The target was a YgjP-like metallopeptidase domain-containing protein from Cytophagales, and the sequence shown may be one domain of it.

Target sequence: MSGETHLYLGRPYRLKIKLNRIESVKIKRPFIEIAASDKSRAKELLNEWYLQKAKSKIPSIAKPLIDQFKKHKTEPVAMVFREMPTRWGSCTAKGKIILNPGLIKAPKGCIEYVIIHELCHLMHHSHTQKFIELQTKEMPNWEKQKSKLEKLLA

Starting minibinder sequence: GIKEDLDEIEEAVRKLFYDKTLPQKEKNRRAAVLFAELSAVMKRVRRSNLSEREKMRFFLRINRLFAMLDEVVEVQ

A model of the two together, with the target as the first chain:
Amino acid sequence: MSGETHLYLGRPYRLKIKLNRIESVKIKRPFIEIAASDKSRAKELLNEWYLQKAKSKIPSIAKPLIDQFKKHKTEPVAMVFREMPTRWGSCTAKGKIILNPGLIKAPKGCIEYVIIHELCHLMHHSHTQKFIELQTKEMPNWEKQKSKLEKLLA
Amino acid sequence: GIKEDLDEIEEAVRKLFYDKTLPQKEKNRRAAVLFAELSAVMKRVRRSNLSEREKMRFFLRINRLFAMLDEVVEVQ
Repeated sequence: MSGETHLYLGRPYRLKIKLNRIESVKIKRPFIEIAASDKSRAKELLNEWYLQKAKSKIPSIAKPLIDQFKKHKTEPVAMVFREMPTRWGSCTAKGKIILNPGLIKAPKGCIEYVIIHELCHLMHHSHTQKFIELQTKEMPNWEKQKSKLEKLLA
Repeated sequence: GIKEDLDEIEEAVRKLFYDKTLPQKEKNRRAAVLFAELSAVMKRVRRSNLSEREKMRFFLRINRLFAMLDEVVEVQ
């Protein structure tokens, strides 16, 4: 566990675990430092930290992309986070976007790809030619980013 | 087992999805319970020694049920 590589925004970090009454998780490159009351807590603290980072960082990445899509007179009604097997995102008929918090481990471009992909679903429910044309217009390099992301899922 | 638990969860999800009488707050509350049950089954599938083909079949079914619940829940 300690010394293993853990991705955050596409960069590898190693865990540094210390015993401490006051629990914390922080990045000090090249480490993610975990202060845990007990060694068994470290995994839980790391998972909580990842979720919190997803909820703070991904909306910041999403904002300019949501703004970019306003030219199409559409925007999501909500963005929520939930772990999903085999999927990075989904979009409801009413325009709620659901994102897998595991995305926080991917490079920023991969995160942007997923967000743009789900924003395209606000206009086209299926992956039709029109969907692909919109996605290409809004993110010309989407195929490269999709490929990188698939390697993370392998 | 996993299949029987998913059969029960699916029945409850469909009942909630097609319900036209419950107030939205109650739909959200019931959906939260079903999300938790479905997530627990997802973890059981992930940890199982089922074949990758069988796991994928269950995961696709779980994703469809998550999608139905997401359509039910309104953010307040």

All structures and outcomes described here come from computed predictions, and none was measured experimentally.

The first variant carried the substitution D70->Q in the binder's third helix and was a far poorer predicted binder than the starting design. D70 had formed a salt bridge with target R82, made a backbone hydrogen bond to target K96 and rested against target I98. With Q70, the binder could no longer be placed reliably on the target. Glutamine is longer than aspartate and has no charge, so it cannot form a salt bridge, and either difference may have mattered at this basic patch. The starting design remained the running best.

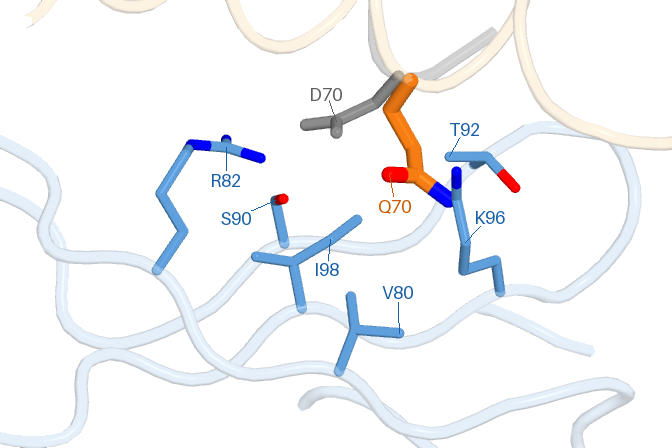
D70->Q near target R82, K96 and I98, with the variant laid onto the earlier design's pose, the old side chain in gray, the new one in orange and target residues in blue. The close-ups each come from a single predicted structure, whose polar contacts are dashed; some don't hold up in repeat predictions, and the text doesn't count them.

The substitution F35->L, in the second helix, was predicted to weaken binding. The binder's phenylalanine had lain against target R82, whose long side chain offers a surface for nonpolar contact as well as a charge. The leucine variant had no dependable binding position, so its contacts could not be compared. The smaller side chain may have given too little support in this sequence, and F35 stayed for the next variant.

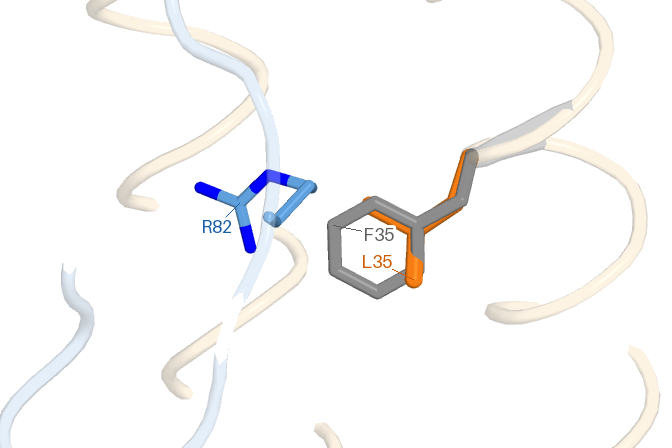
F35->L beside target R82, with the variant laid onto the earlier design's pose.

Two neighboring substitutions in the third helix, F58->H and F59->Y, together improved predicted binding. Binder position 58 made no consistent contact with the target before or after. At position 59, tyrosine sat against the target's loop residues P85 and T86, as phenylalanine had. An aromatic ring is a natural partner for a proline ring, and tyrosine keeps that flat face while adding a polar hydroxyl group. No new hydrogen bond appeared, however, and this comparison could not divide the credit between the substitutions. Both entered the running best.

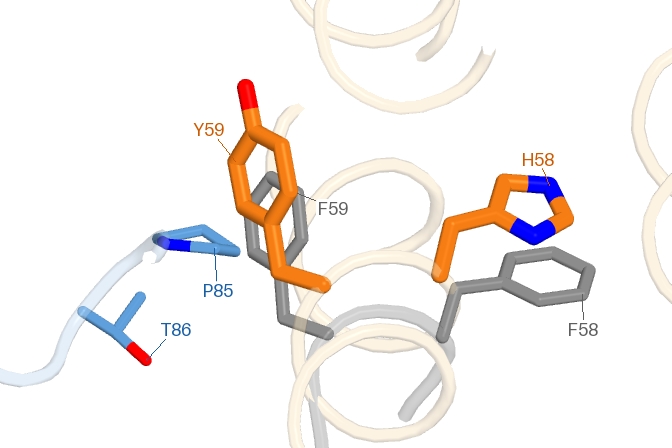
F58->H and F59->Y, shown with target P85 and T86.

F35->L was then made in the design containing H58 and Y59, and the result was a better predicted binder. Leucine lay against target R82, preserving the contact made by phenylalanine, so an aromatic ring was evidently not required there. The contacts did not explain why leucine was preferred. They may have been sufficient only once the third helix had changed, since the same substitution had been unfavorable in the starting design. The effect of a substitution can depend on the rest of the sequence. L35 was carried forward.

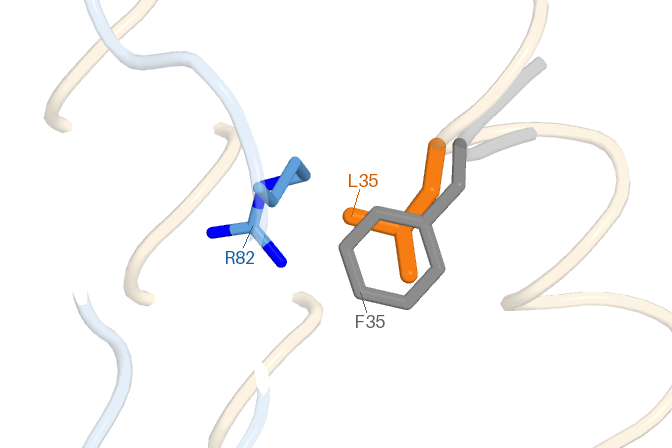
F35->L in the binder containing H58 and Y59, shown with target R82.

The next variant combined R46->A in the second helix with V75->Q in the terminal loop, and predicted binding was greatly reduced. Alanine removed the salt bridge from binder R46 to target E83, while glutamine lost the faint contact of binder V75 with target A78. Other contacts shifted too. Binder L35 left target R82, and binder F66 left target M84 and P85. In exchange, binder D70 gained a salt bridge with target K96 and a contact with target T92, and binder E74 formed a hydrogen bond to that threonine.

The new interactions apparently did not make up for the lost ones. Removal of the R46 charge was a plausible cause, although its effect could not be separated from that of Q75. Neither substitution was kept.

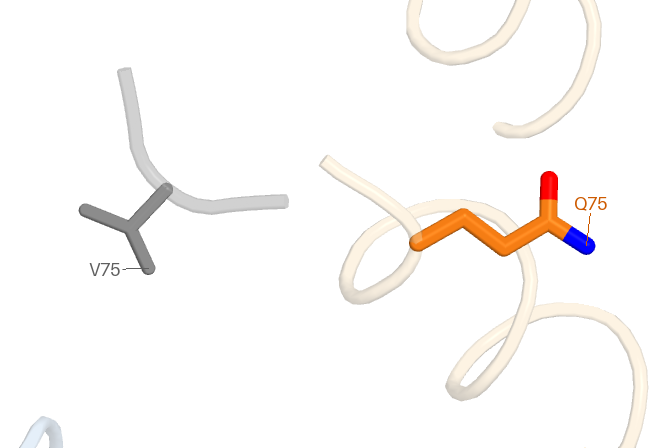
V75->Q, with the old binder laid onto the new pose and no target residue close enough to be drawn.

Making the substitution F66->D in the third helix was predicted to impair binding severely. The binder's phenylalanine had spanned target R82, M84 and P85, and without it no reliable arrangement of the complex emerged. Aspartate might seem a reasonable partner for the arginine, but it is short and charged and cannot cover methionine and proline as a broad hydrophobic ring does. The result suggested that this site depended on nonpolar contact. The running best kept F66.

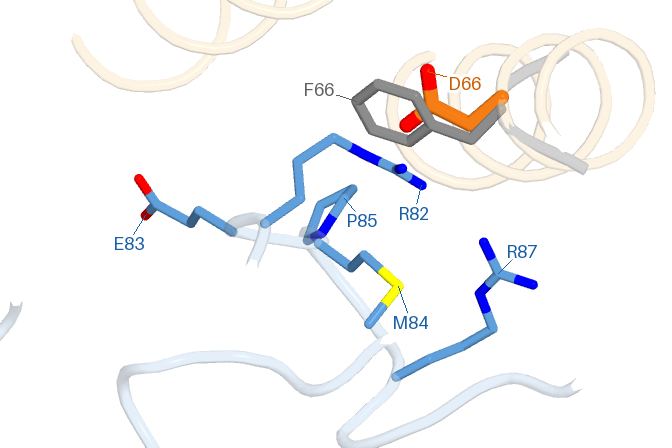
F66->D, shown with target R82, E83, M84, P85 and R87.

The reversion Y59->F gave a much poorer predicted binder. Tyrosine had rested on target P85 and T86, whereas the phenylalanine variant could not be docked with any certainty. Because binder H58 was still present, this comparison isolated the tyrosine hydroxyl and showed that it mattered to the prediction in the running best. The contacts did not reveal why, as phenylalanine had reached the same target residues in the starting design. The outcome did echo the earlier variant that paired L35 with F59, which suggested that L35 was favorable only alongside Y59. Tyrosine was retained.

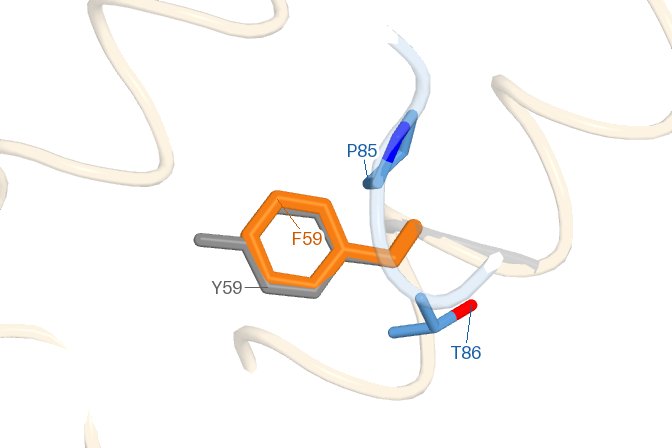
Y59->F near target P85 and T86, with the variant laid onto the earlier design's pose.

With E71->L, near the end of the third helix, the design was predicted to bind far worse. The binder's glutamate had touched target T92 and formed a hydrogen bond to the backbone of target A93. The leucine variant's position on the target was uncertain. Leucine can supply nonpolar contact, but its side chain cannot form hydrogen bonds, so it probably left the polar edge of this target loop without a suitable partner. E71 stayed in the running best.

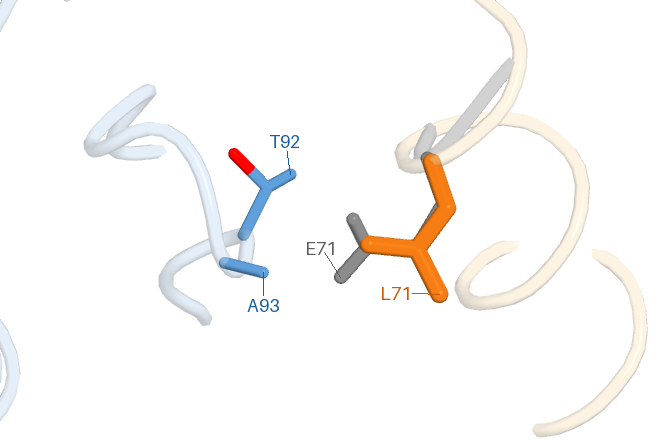
E71->L near target T92 and A93, with the variant laid onto the earlier design's pose.

The paired substitutions Y59->L and N63->Q, one turn apart in the third helix, were predicted to weaken binding greatly. Binder Y59 had covered target P85 and T86. Binder N63 had formed hydrogen bonds to the backbone of target P85 and to target T86, while also lying against P85 and R87. In the variant, the binder adopted a different pose, in which L59 had no lasting target contact and Q63 formed hydrogen bonds to target H121 and H127.

Glutamine has the same amide group as asparagine but holds it farther from the helix, which could have spoiled a close fit to the target loop. The loss of the tyrosine could equally have been responsible. Both substitutions were discarded.

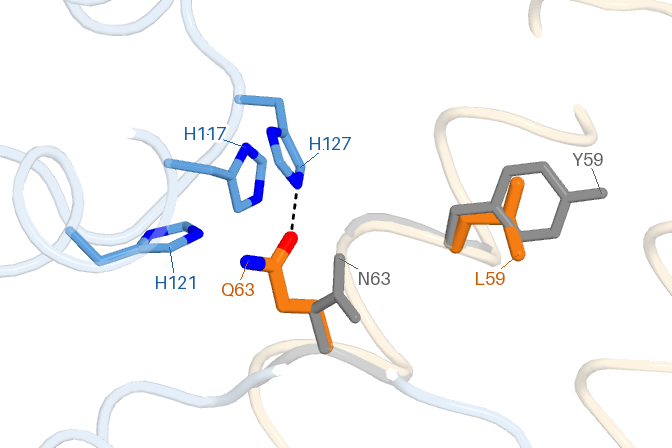
Y59->L and N63->Q, shown with target H117, H121 and H127 and with the old binder laid onto the new pose.

Predicted binding was also sharply reduced by Y59->W. The tyrosine's contacts with target P85 and T86 gave way to a complex with no well-defined pose. Tryptophan is aromatic and can donate a hydrogen bond, but it is wider than tyrosine and places its polar group elsewhere. Taken with the phenylalanine result, this suggested that the position favored the particular shape and hydroxyl of tyrosine over aromatic character alone. The running best was unchanged.

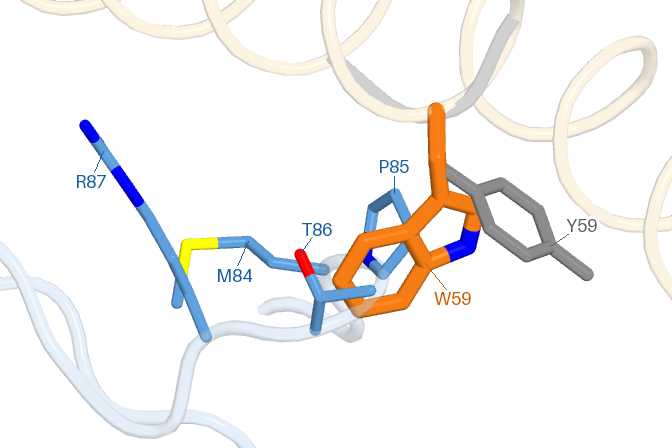
Y59->W near target M84, P85, T86 and R87, with the variant laid onto the earlier design's pose.

The substitution L35->W produced a far poorer predicted binder. Leucine had lain against target R82, and with tryptophan the prediction did not settle on a trustworthy complex. Tryptophan often stacks well on arginine, but here its bulk may have crowded a target residue that also contacted binder F66 and D70. Both leucine and phenylalanine had been accommodated at this position, so the available space may have ended short of the largest side chain. L35 was kept.

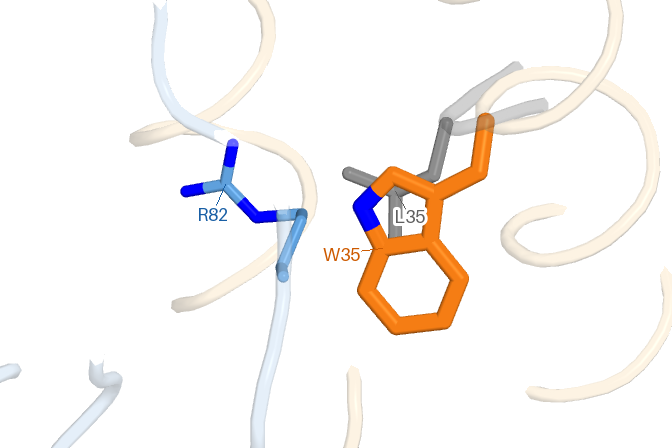
L35->W, shown with target R82.

Returning to binder position 70, D70->M was predicted to impair binding greatly. The aspartate had paired with target R82 and contacted target K96 and I98, while the methionine variant had no reliable placement. A flexible nonpolar side chain might suit the isoleucine, but it offers no countercharge to the arginine. Methionine and glutamine are both longer than aspartate and both neutral, so these variants still left the roles of length and charge unresolved. D70 remained.

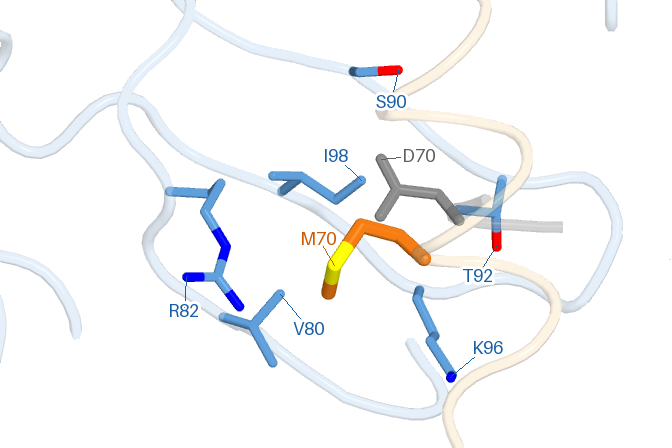
D70->M, shown with target V80, R82, S90, T92, K96 and I98.

A variant combining L35->F with D70->E was predicted to bind much worse than the running best. Binder F35 maintained the contact with target R82. Binder E70 kept the salt bridge with R82, the backbone hydrogen bond to K96 and the contact with I98, and it added a salt bridge and close contact with target K96. Elsewhere, however, binder M42 lost target M84, binder Y59 lost target T86, and binder I62 lost target P85.

The longer acidic side chain may have shifted the binder enough to loosen its hold on the target loop. This would fit a preference for short aspartate across all the variants at position 70, but the return to F35 also undid an earlier gain and may have shared the blame. An extra salt bridge did not ensure a better interface overall, and neither substitution was retained.

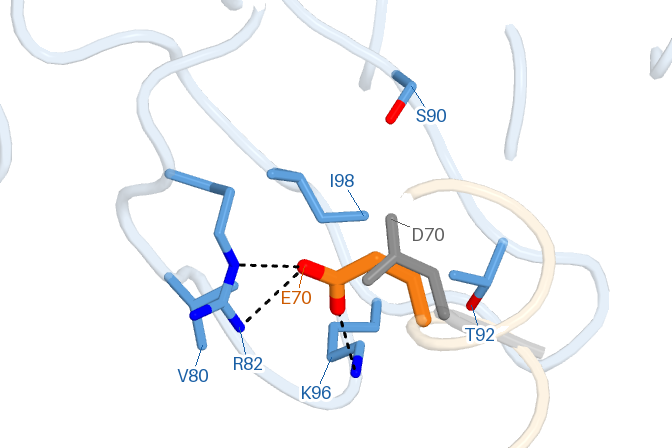
D70->E, shown with target V80, R82, S90, T92, K96 and I98.

L60->R, in the third helix, was predicted to strengthen binding. Neither the leucine nor the arginine made persistent contact with the target, so direct interactions did not account for the gain. Arginine suits solvent-exposed helical positions, and it may have acted through the binder's own structure or overall charge. The variant containing R60 became the running best.

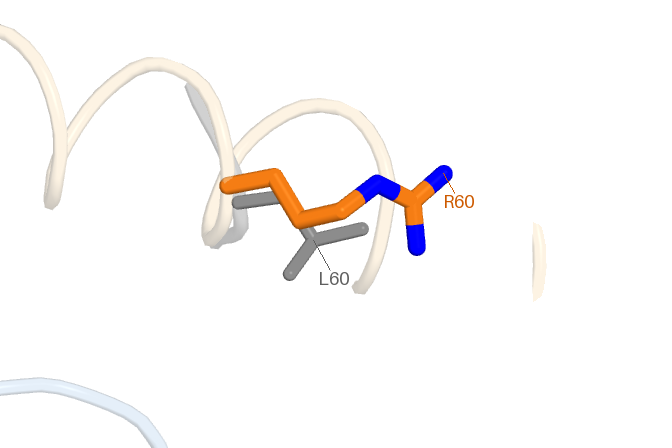
L60->R, with no target residue close enough to be drawn.

The substitution R46->Y, in the second helix, reduced predicted binding. Binder R46 had formed a salt bridge with target E83, whereas tyrosine found no stable partner on the target. Its hydroxyl can in principle form a hydrogen bond to glutamate, but it lacks the positive charge and flexibility of arginine. This single substitution supported the inference, left open by the earlier variant containing A46, that the salt bridge was useful. R46 was preserved.

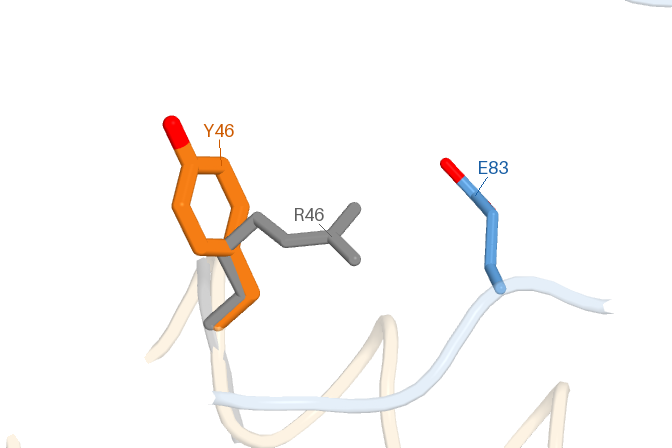
R46->Y, shown with target E83.

With K15->A in the first helix, predicted binding was essentially unchanged. Neither residue engaged the target consistently, and both are readily accommodated in a helix, which probably explained the tolerance. The substitution was not carried forward, and the running best kept K15.

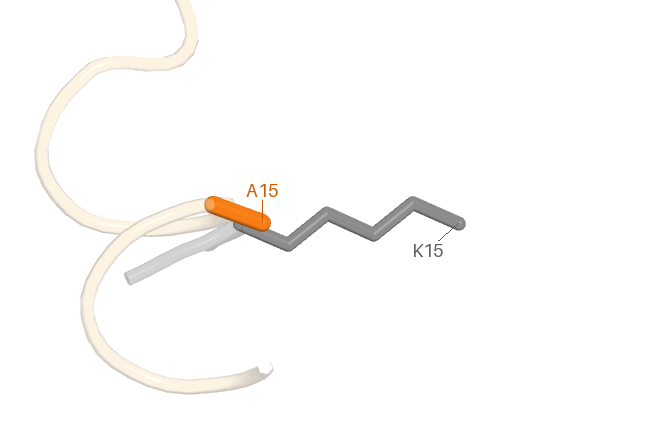
K15->A, with no target residue close enough to be drawn.

The substitution A31->G, in the second helix, gave a better predicted binder. This binder position had no regular contact with the target as either alanine or glycine, so the contacts left the result unexplained. Glycine usually destabilizes a helix, but removing a methyl group one turn from binder L35 may have allowed a small, favorable adjustment. G31 was incorporated into the running best.

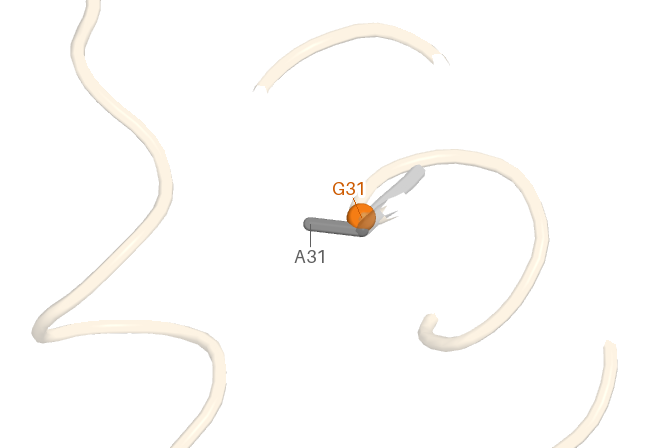
A31->G, with no target residue close enough to be drawn.

This last variant was the best design overall. It differed from the start by A31->G, F35->L, F58->H, F59->Y and L60->R, and it was a far better predicted binder, with a confidently modelled interface.

Final minibinder sequence: GIKEDLDEIEEAVRKLFYDKTLPQKEKNRRGAVLLAELSAVMKRVRRSNLSEREKMRHYRRINRLFAMLDEVVEVQ

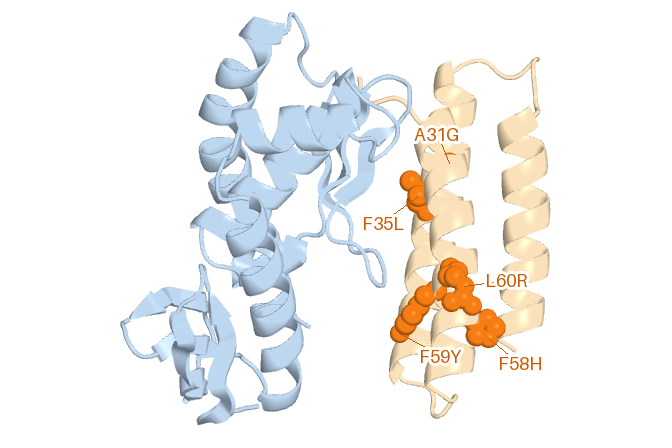
The whole final complex, with the target in pale blue, the binder in pale orange and the side chains that differ from the start as orange spheres.

The predictions favored a binder that covered the target's segment from R82 to R87 with closely fitted side chains. Binder F66 supplied a broad hydrophobic ring against target R82, M84 and P85, and position 59 favored tyrosine specifically against target P85 and T86. With that tyrosine present, leucine was the preferred residue at binder position 35, beside target R82. Binder N63 supplied a short amide for hydrogen bonds to the loop, although it was never varied alone. Binder M42, M56 and I62 added nonpolar contacts whose importance was not tested.

Around this patch, the predictions favored complementary polar groups: a short acidic side chain at binder position 70 for target R82, arginine at position 46 for target E83, and glutamate at position 71 for the backbone of target A93. The binder's tail completed the interface, with V73 forming a backbone hydrogen bond to target K96, E74 pairing with target K94 and V75 touching target A78. R60 and G31 were favored without direct contact. The changes to avoid, according to these predictions, were removing the charges at binder positions 46, 70 and 71, placing a charge at 66, introducing bulky tryptophan at 35 or 59, and gaining new polar contacts at the expense of the fit around target M84, P85 and T86.